Biochemist: The target is the HTH-type transcriptional activator RhaS: MKLLQRWLRKHFRLTKSIPGPLKQALESFNENAAPGVLNEQISVSQRHVERLFKHWMEMTPKQYQRILRVKRAIDYIREHSRANLAEVAHQFGFSDQAHMTREFRAIARITPGKV

The starting nanobody, numbered sequentially along its chain, is: EVQLVESGGGLVQPGGSLRLSCTTSTSISNLYYMGWYRQAPGKQRELVASIMGDDRPGYADSMKGRFTISRDNARNTVFLEMNNLTTEDTAVYYCNAILWGLFSPPKSYWGQGTQVTVSS

Predicted structure:
């Protein structure tokens, strides 16, 4: 089972209607590069955000951010067919190309070269 | 559409310093990635320095602590401070930004470039 496919189905549901605090948390992820850090500007407690993520997404905010990072890198590679993969890893907040490859395999069951 | 304008390039003697600026048409606090790249004649484009949305800087190994990237969110500007320049630093320097929305794919934007020439 691909974590990315499950994430995409739940992500589509979120584009229709979501609780305000969950929307605030999702929007804050655009400002943070590293998974596992929540923006302190969120209007509710971290525990409340985690509860919302568990209910709506069936995953932690950190897991969501990891999947989002992989999804964004995939979309970028598809739009830029000649992209340098070491640069992509750097641009999307992976520590190196090897780290990006491990995350692609774990989350999407594909390597960056096969995108 | 995001527009990037580089400035600060020019002719400088070896050992000199320059400060490059990249001003964006949108808030840089909404950008995930800003990077400086360079391309010397006959060479491939290479990363020089980058800065992430969480202000985490990155540098290519060849910069050897001579270059510093920083940003000023109030002016929508990213800076590259270049010190102790050598003729090997002669290149066109480009600013790159990657922008995404919550539900849209990332888009990459490039400036037109600014020439840096290090010559005695």
């Amino acid at each position: 089972m691909k974590l990315l496919q499950r994430w995409l189905r739940k992500h589509f549901r979120l584009t229709k209607s979501i609780p305000g605090p969950l929307k605030q948390a999702l929007e804050s992820f655009n400002e943070n590069a590293a998974p596992g850090v929540l923006n302190e500007q969120i209007s509710v407690s971290q525990r409340h955000v985690e509860r919302l993520f568990k209910h709506w997404m069936e995953m932690t905010p950190k897991q969501y951010q990891r999947i989002l990072r992989v999804k964004r890198a995939i979309d970028y590679i598809r739009e830029h067919s000649r992209a340098n993969l070491a640069e992509v890893a750097h641009q999307f907040g992976f520590s190196d190309q090897a780290h990006m490859t491990r995350e692609f395999r774990a989350i999407a069951r594909i390597t960056p070269g096969k995108v | 559409e995001v527009q990037l304008v580089e400035s600060g390039g020019g002719l400088v003697q070896p050992g000199g310093s320059l400060r490059l600026s990249c001003t964006t048409s949108t808030s840089i606090s909404n950008l995930y990635y800003m990077g400086w790249y360079r391309q010397a004649p006959g060479k491939q484009r290479e990363l020089v320095a980058s800065i992430m949305g969480d202000d985490r800087p990155g540098y290519a190994d060849s910069m050897k602590g001579r270059f510093t990237i920083s940003r000023d969110n109030a002016r929508n500007t990213v800076f590259l401070e270049m010190n102790n320049l050598t003729t090997e630093d002669t290149a066109v320097y480009y600013c790159n930004a990657i922008l995404w929305g919550l539900f849209s794919p990332p888009k990459s934007y490039w400036g037109q470039g600014t020439q840096v020439t290090v010559s005695s």

Structural biologist: Every structure and binding outcome here is computed, and none is measured.

Biochemist: Should methionine 52 to arginine with glycine 58 to asparagine, both in the binder's CDR2, count as a gain-of-binding mutant?

Structural biologist: Yes, it is predicted to gain binding and becomes the working design. Met52 rested against the target's Ala33 and Gln91. In a shifted pose, Arg52 hydrogen-bonds to the target backbone at His90 and Phe94, while Asn58 bonds to Glu87. Both add polar contacts, so either could be responsible.

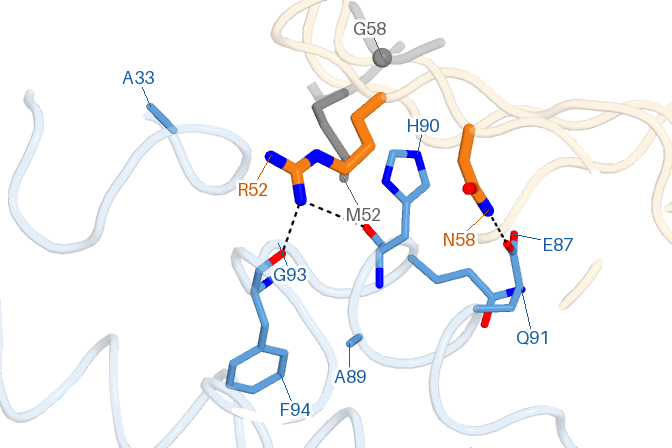
Methionine 52 to arginine and glycine 58 to asparagine near target Glu87, His90 and Phe94, with old side chains gray, new ones orange and target residues blue. Dashes in these pictures mark polar contacts in a single prediction; a bond that most other predictions lack is treated as absent in the text.

Biochemist: Could isoleucine 98 to asparagine and tryptophan 100 to isoleucine, in CDR3, give a tighter hold?

Structural biologist: No, a far looser predicted hold, with no reliable pose, so we drop them. Ile98 lay against the target's Tyr76 and Gln91, and Trp100 against Arg72 and Phe92. Shrinking that nonpolar surface may be the cost.

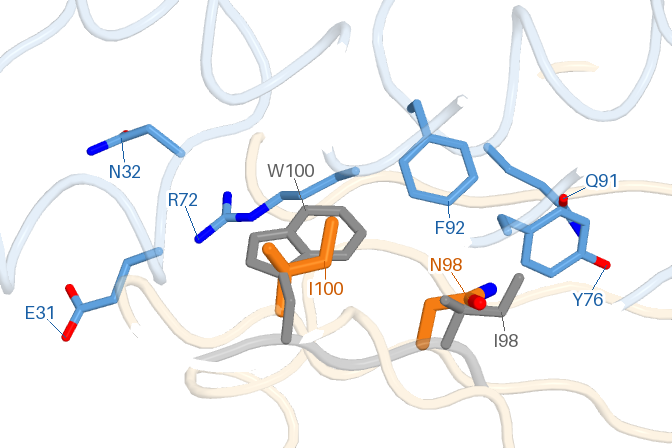
Isoleucine 98 to asparagine and tryptophan 100 to isoleucine near target Arg72, Tyr76 and Phe92.

Biochemist: How would you describe the impact of proline 57 to alanine with asparagine 58 to phenylalanine?

Structural biologist: Negligible, by prediction, and the working design stands. Pro57 only grazed the target. Phe58 still leans on the target's His90 but cannot hydrogen-bond to Glu87, suggesting that bond is dispensable here.

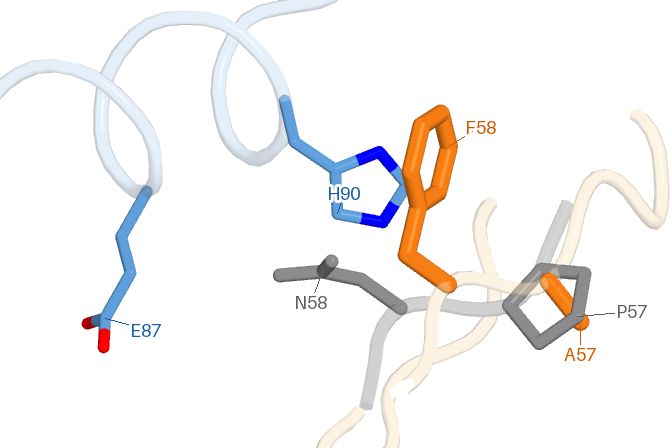
Proline 57 to alanine and asparagine 58 to phenylalanine near target Glu87 and His90.

Biochemist: Would proline 57 to threonine with tryptophan 100 to phenylalanine bind better or worse than the working design?

Structural biologist: Better in the model, and both carry forward. Phe100 keeps the aromatic packing on the target's Arg72 and Phe92, trading a hydrogen bond to Glu31 for contacts with Asn30. Thr57 remains peripheral. The smaller ring may fit better, though the replacements aren't separated.

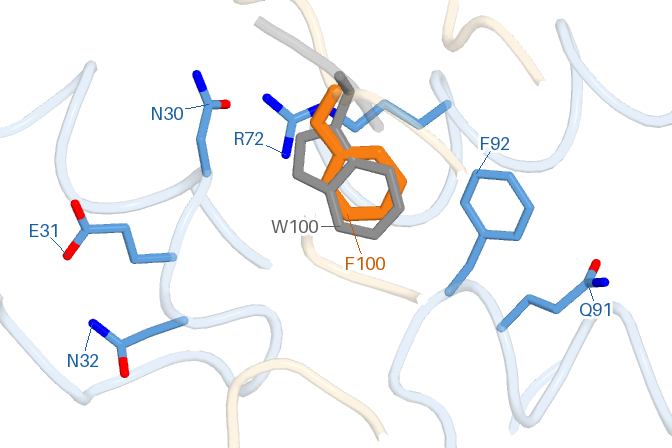
Tryptophan 100 to phenylalanine near target Asn30, Arg72 and Phe92.

Biochemist: Any binding penalty from tyrosine 33 to glutamate in CDR1, with glycine 53 to asparagine in CDR2?

Structural biologist: Yes, a large predicted penalty, with no dependable pose; neither stays. Tyr33 covered the target's His90 and Gln91, while Gly53 brushed Glu31. Glutamate removes the ring and may put negative charge too near the target's Glu87.

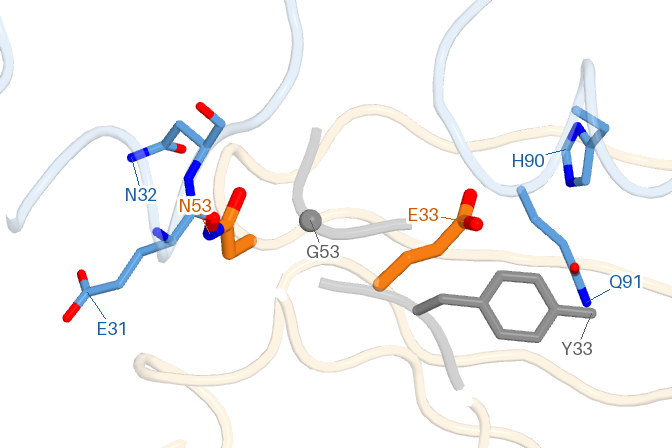
Tyrosine 33 to glutamate and glycine 53 to asparagine near target Glu31, His90 and Gln91.

Biochemist: Up, down or flat for glycine 53 to serine with glycine 101 to threonine?

Structural biologist: Up, as computed, making this the working design. Ser53 adds a hydrogen bond to the backbone of the target's Glu31. Thr101, in CDR3, retains glycine's backbone bond to the target's Arg72. Replacing flexible glycines might also steady the loops.

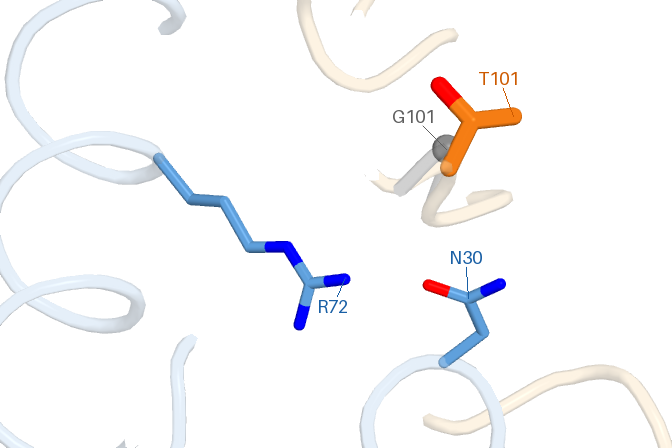
Glycine 101 to threonine near target Asn30 and Arg72.

Biochemist: Is arginine 52 to leucine with phenylalanine 103 to arginine a gain-of-binding mutant?

Structural biologist: No, it is expected to lose binding heavily and is discarded. Leu52 cannot make arginine's bonds to the target backbone. Phe103 nestled against the target's His11, Phe12, Leu14 and Thr15, a partly hydrophobic patch where charged Arg103 finds no stable contact.

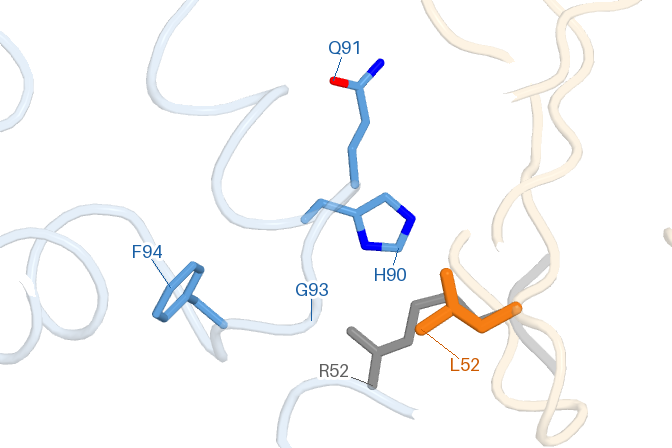
Arginine 52 to leucine near target His90, Gly93 and Phe94.

Biochemist: Could arginine 52 to tyrosine with proline 105 to valine tighten the hold?

Structural biologist: No, the modelled hold is much looser, so we keep neither. Arginine's hydrogen-bonding head is gone, as is the rigid CDR3 proline that sat against the target's Asp75. Without a credible pose, I can't apportion the loss.

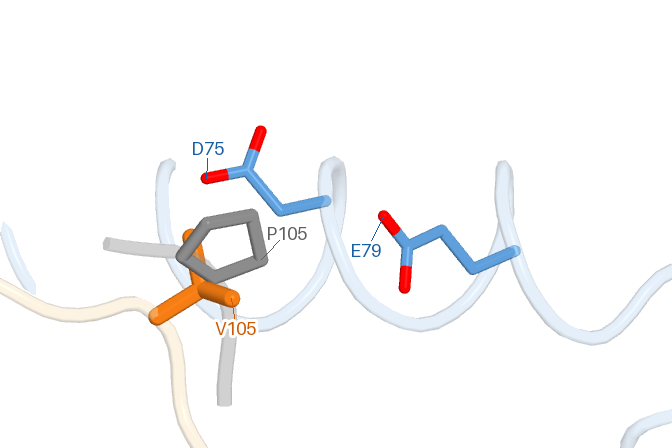
Proline 105 to valine near target Asp75 and Glu79, with the mutant laid onto the earlier pose.

Biochemist: What is the impact of tyrosine 32 to asparagine with leucine 102 to methionine?

Structural biologist: Positive, the predictions say, and both join the working design. Tyr32 packed across the target's Glu31 to Ala33, Gln91 and Gly93; the binder's new Asn32 instead hydrogen-bonds to the target's Asn30 backbone and Asn32. Leu102 packed against the target's Leu26, whereas flexible Met102 also reaches His11, Phe29 and Leu68. Each plausibly suits its surroundings, one polar and one largely hydrophobic.

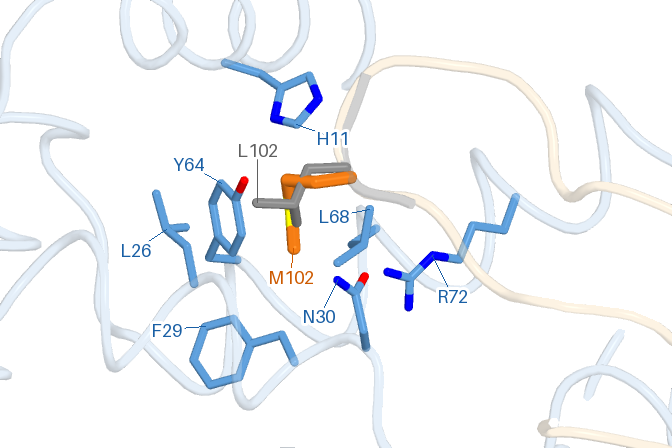
Leucine 102 to methionine near target His11, Leu26, Phe29 and Leu68.

Biochemist: Would asparagine 32 to glutamine with asparagine 58 to arginine bind better or worse?

Structural biologist: Far worse by prediction, so both asparagines remain. Gln32 keeps the bond to the target's Asn30 backbone but loses those to its Asn32, perhaps because it is a carbon too long. Arg58 still touches the target's His90 but, despite its charge, forms no salt bridge with Glu87.

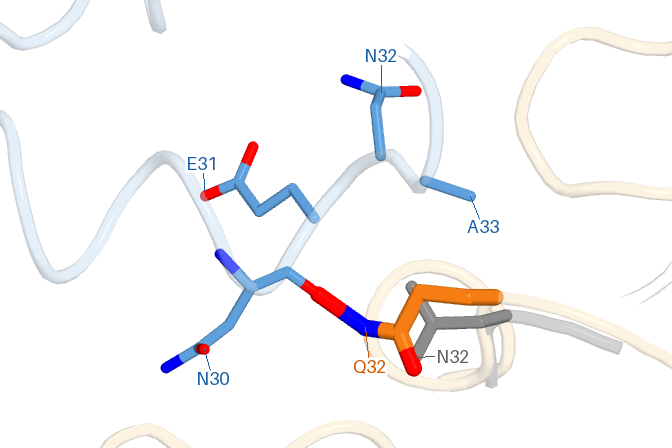
Asparagine 32 to glutamine near target Asn30 and Asn32.

Biochemist: Any penalty from tyrosine 33 to leucine with phenylalanine 100 to glycine?

Structural biologist: Yes, a severe computed penalty and no trustworthy pose, so we leave them. Tyr33 hydrogen-bonded to the target's Glu87 and Gln91, which leucine's side chain cannot do. Glycine offers nothing to replace Phe100's packing on the target's Asn30, Arg72 and Phe92.

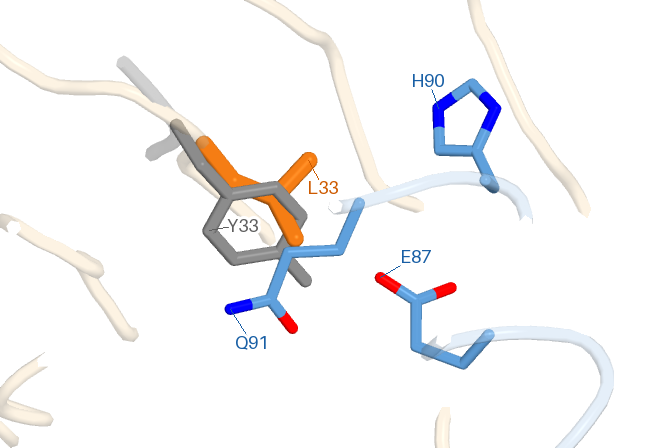
Tyrosine 33 to leucine near target Glu87, His90 and Gln91.

Biochemist: Up, down or flat for serine 50 to histidine with proline 105 to glutamate?

Structural biologist: Sharply down in the model, with no settled pose; neither is adopted. Little Ser50, in CDR2, bonded to the target's Glu87 and His90, where histidine may be too bulky. Glu105 would face the target's Asp75 and Glu79, inviting repulsion.

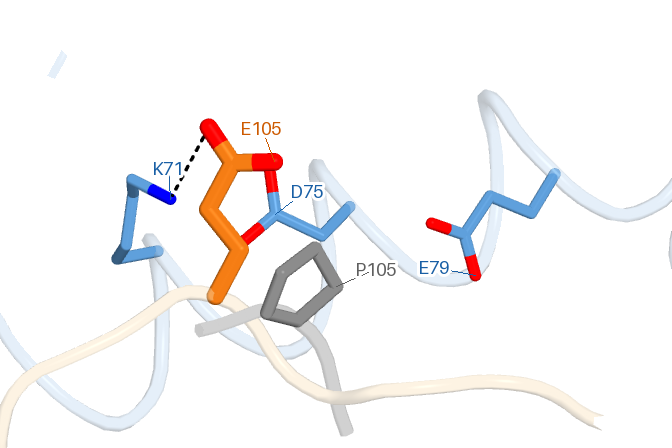
Proline 105 to glutamate near target Lys71, Asp75 and Glu79.

Biochemist: Does arginine 52 to glutamine with threonine 101 to tryptophan gain binding?

Structural biologist: No, a large loss is predicted, and the working design is unchanged. The pose shifts, and Gln52 lacks arginine's bonds to the target's His90 and Gln91 backbone, so polarity alone seems insufficient. Trp101 loses the backbone bond to the target's Arg72 and hardly engages despite its size.

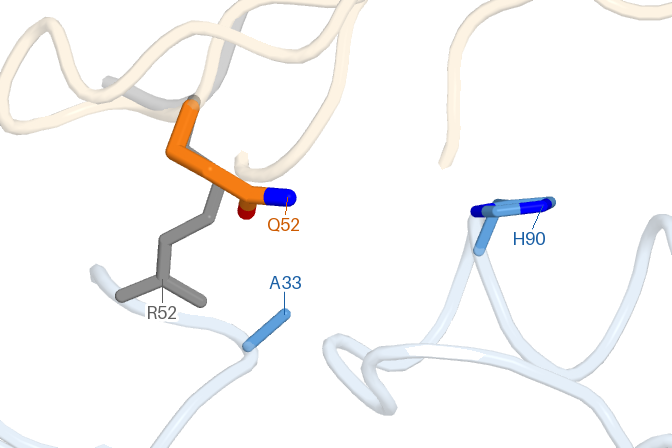
Arginine 52 to glutamine near target Ala33 and His90, with the old binder laid onto the new pose.

Biochemist: Could phenylalanine 103 to valine with proline 105 to isoleucine give a tighter hold?

Structural biologist: No, a much looser one is expected, so they go. Val103 only skims the target's His11, leaving Phe12, Leu14 and Thr15, and the neighboring binder residue Met102 loses packing too. Ile105 keeps proline's contacts, which points toward the missing ring, although loop rigidity could also matter.

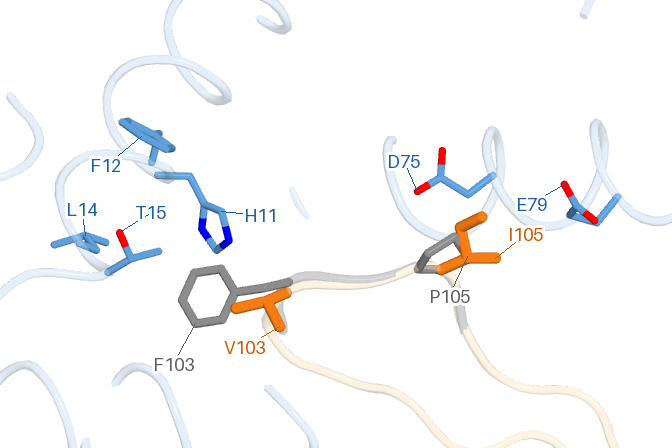
Phenylalanine 103 to valine and proline 105 to isoleucine near target His11, Phe12, Asp75 and Glu79.

Biochemist: How would you describe arginine 52 to methionine with threonine 101 to valine?

Structural biologist: Strongly negative in the predictions, and not retained. Methionine, the original residue, makes only glancing contact and none of arginine's hydrogen bonds. Val101 is shaped like threonine yet loses the bond to the target's Arg72. That bond uses the backbone, so the effect is presumably indirect.

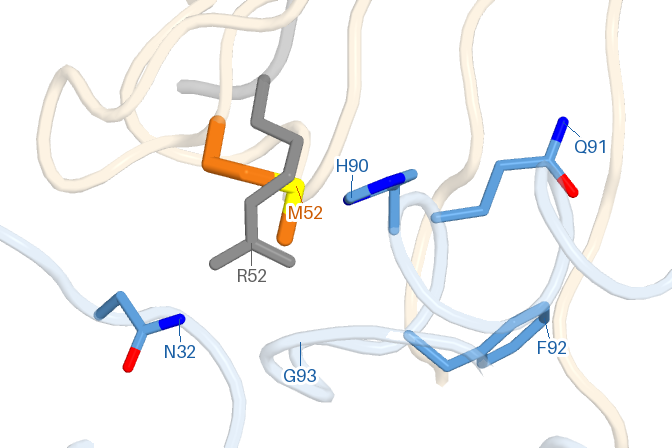
Arginine 52 to methionine near target Asn32, His90 and Gln91.

Biochemist: Better or worse with arginine 56 to aspartate and isoleucine 98 to leucine?

Structural biologist: Worse, as modelled, so the working design stays. In CDR2, Asp56 swaps arginine's bond to the target's Phe94 backbone for one to His90. Leu98 adds the target's Phe92 to its Tyr76 and Gln91 contacts, but the binder's Asn32 loses hydrogen bonds, which may outweigh that.

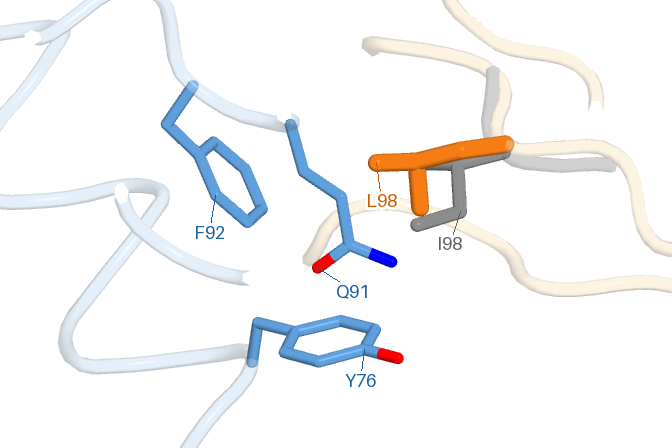
Isoleucine 98 to leucine near target Tyr76, Gln91 and Phe92.

Biochemist: Any penalty from serine 29 to phenylalanine with methionine 102 to leucine?

Structural biologist: Yes, a predicted penalty, and both are set aside. Position 29, in CDR1, makes no lasting contact either way. Leu102 gains a backbone bond to the target's Asn30 but no longer reaches Phe29 or Leu68. That favors methionine's reach as the explanation, though Phe29 in the binder could disturb its own loop.

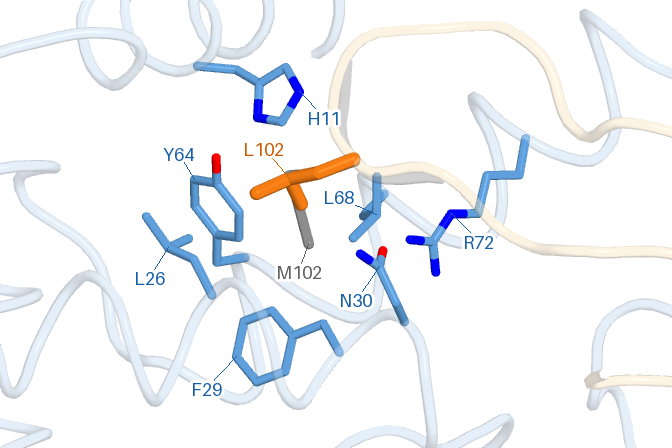
Methionine 102 to leucine near target Leu26, Phe29 and Leu68.

Biochemist: Up, down or flat for arginine 52 to leucine with serine 108 to methionine?

Structural biologist: Far down, as computed, so neither is kept. Met108, in CDR3, packs against the target's Tyr76, which serine only brushed. Leu52 lies against the target's Ala33 and Gln91 without arginine's hydrogen bonds. Every mutant giving up Arg52 fares badly, suggesting those bonds matter, although each carries a second replacement.

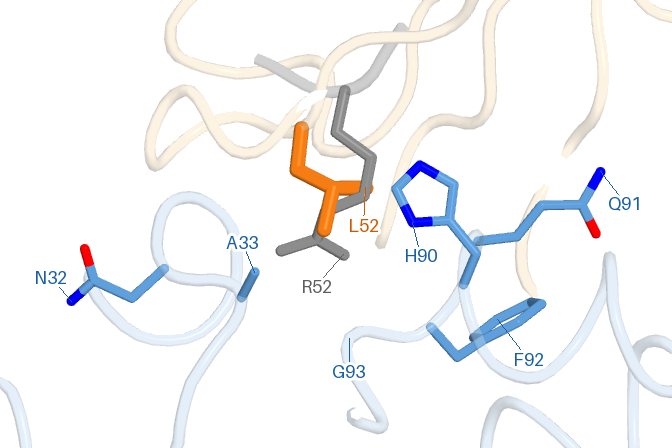
Arginine 52 to leucine near target Ala33, His90 and Gln91.

Biochemist: Which design is best overall?

Structural biologist: The one completed by tyrosine 32 to asparagine and leucine 102 to methionine. It is predicted to bind far better than the start, with a confidently modelled interface: EVQLVESGGGLVQPGGSLRLSCTTSTSISNLNYMGWYRQAPGKQRELVASIRSDDRTNYADSMKGRFTISRDNARNTVFLEMNNLTTEDTAVYYCNAILFTMFSPPKSYWGQGTQVTVSS

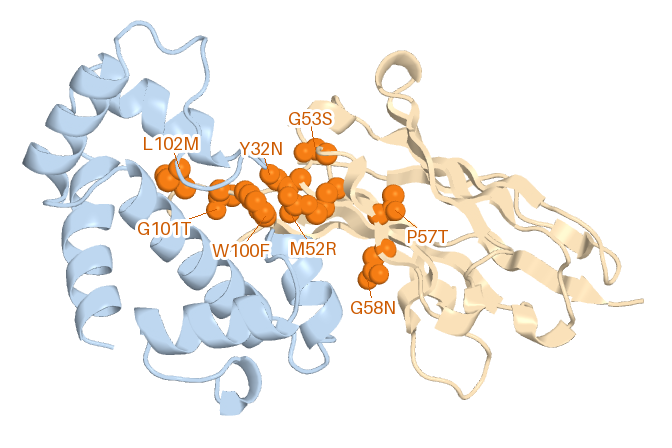
The final complex, target pale blue and binder pale orange, with side chains that differ from the start as orange spheres.

Biochemist: What does this target want from a binder?

Structural biologist: The predictions favor hydrogen bonding from CDR1 and CDR2. The binder's Arg52 reaches the target backbone at His90 and Gln91, while Tyr33 and a small Ser50 engage the target's Glu87 to Gln91 stretch. A short amide at binder position 32 suits the target's Asn30 and Asn32.

From CDR3 they favor nonpolar packing: Ile98 against the target's Tyr76, phenylalanine at 100 against Arg72 and Phe92, methionine at 102 against Leu26, Phe29 and Leu68, and phenylalanine at 103 against His11 to Thr15. Thr101 and Pro105 look worth preserving, while position 57 seems tolerant.

They disfavor giving up Arg52, removing the rings at 33, 100 or 103, and placing acids beside the target's Asp75, Glu79 or Glu87. Since the replacements all come in pairs, each single-position preference remains an inference.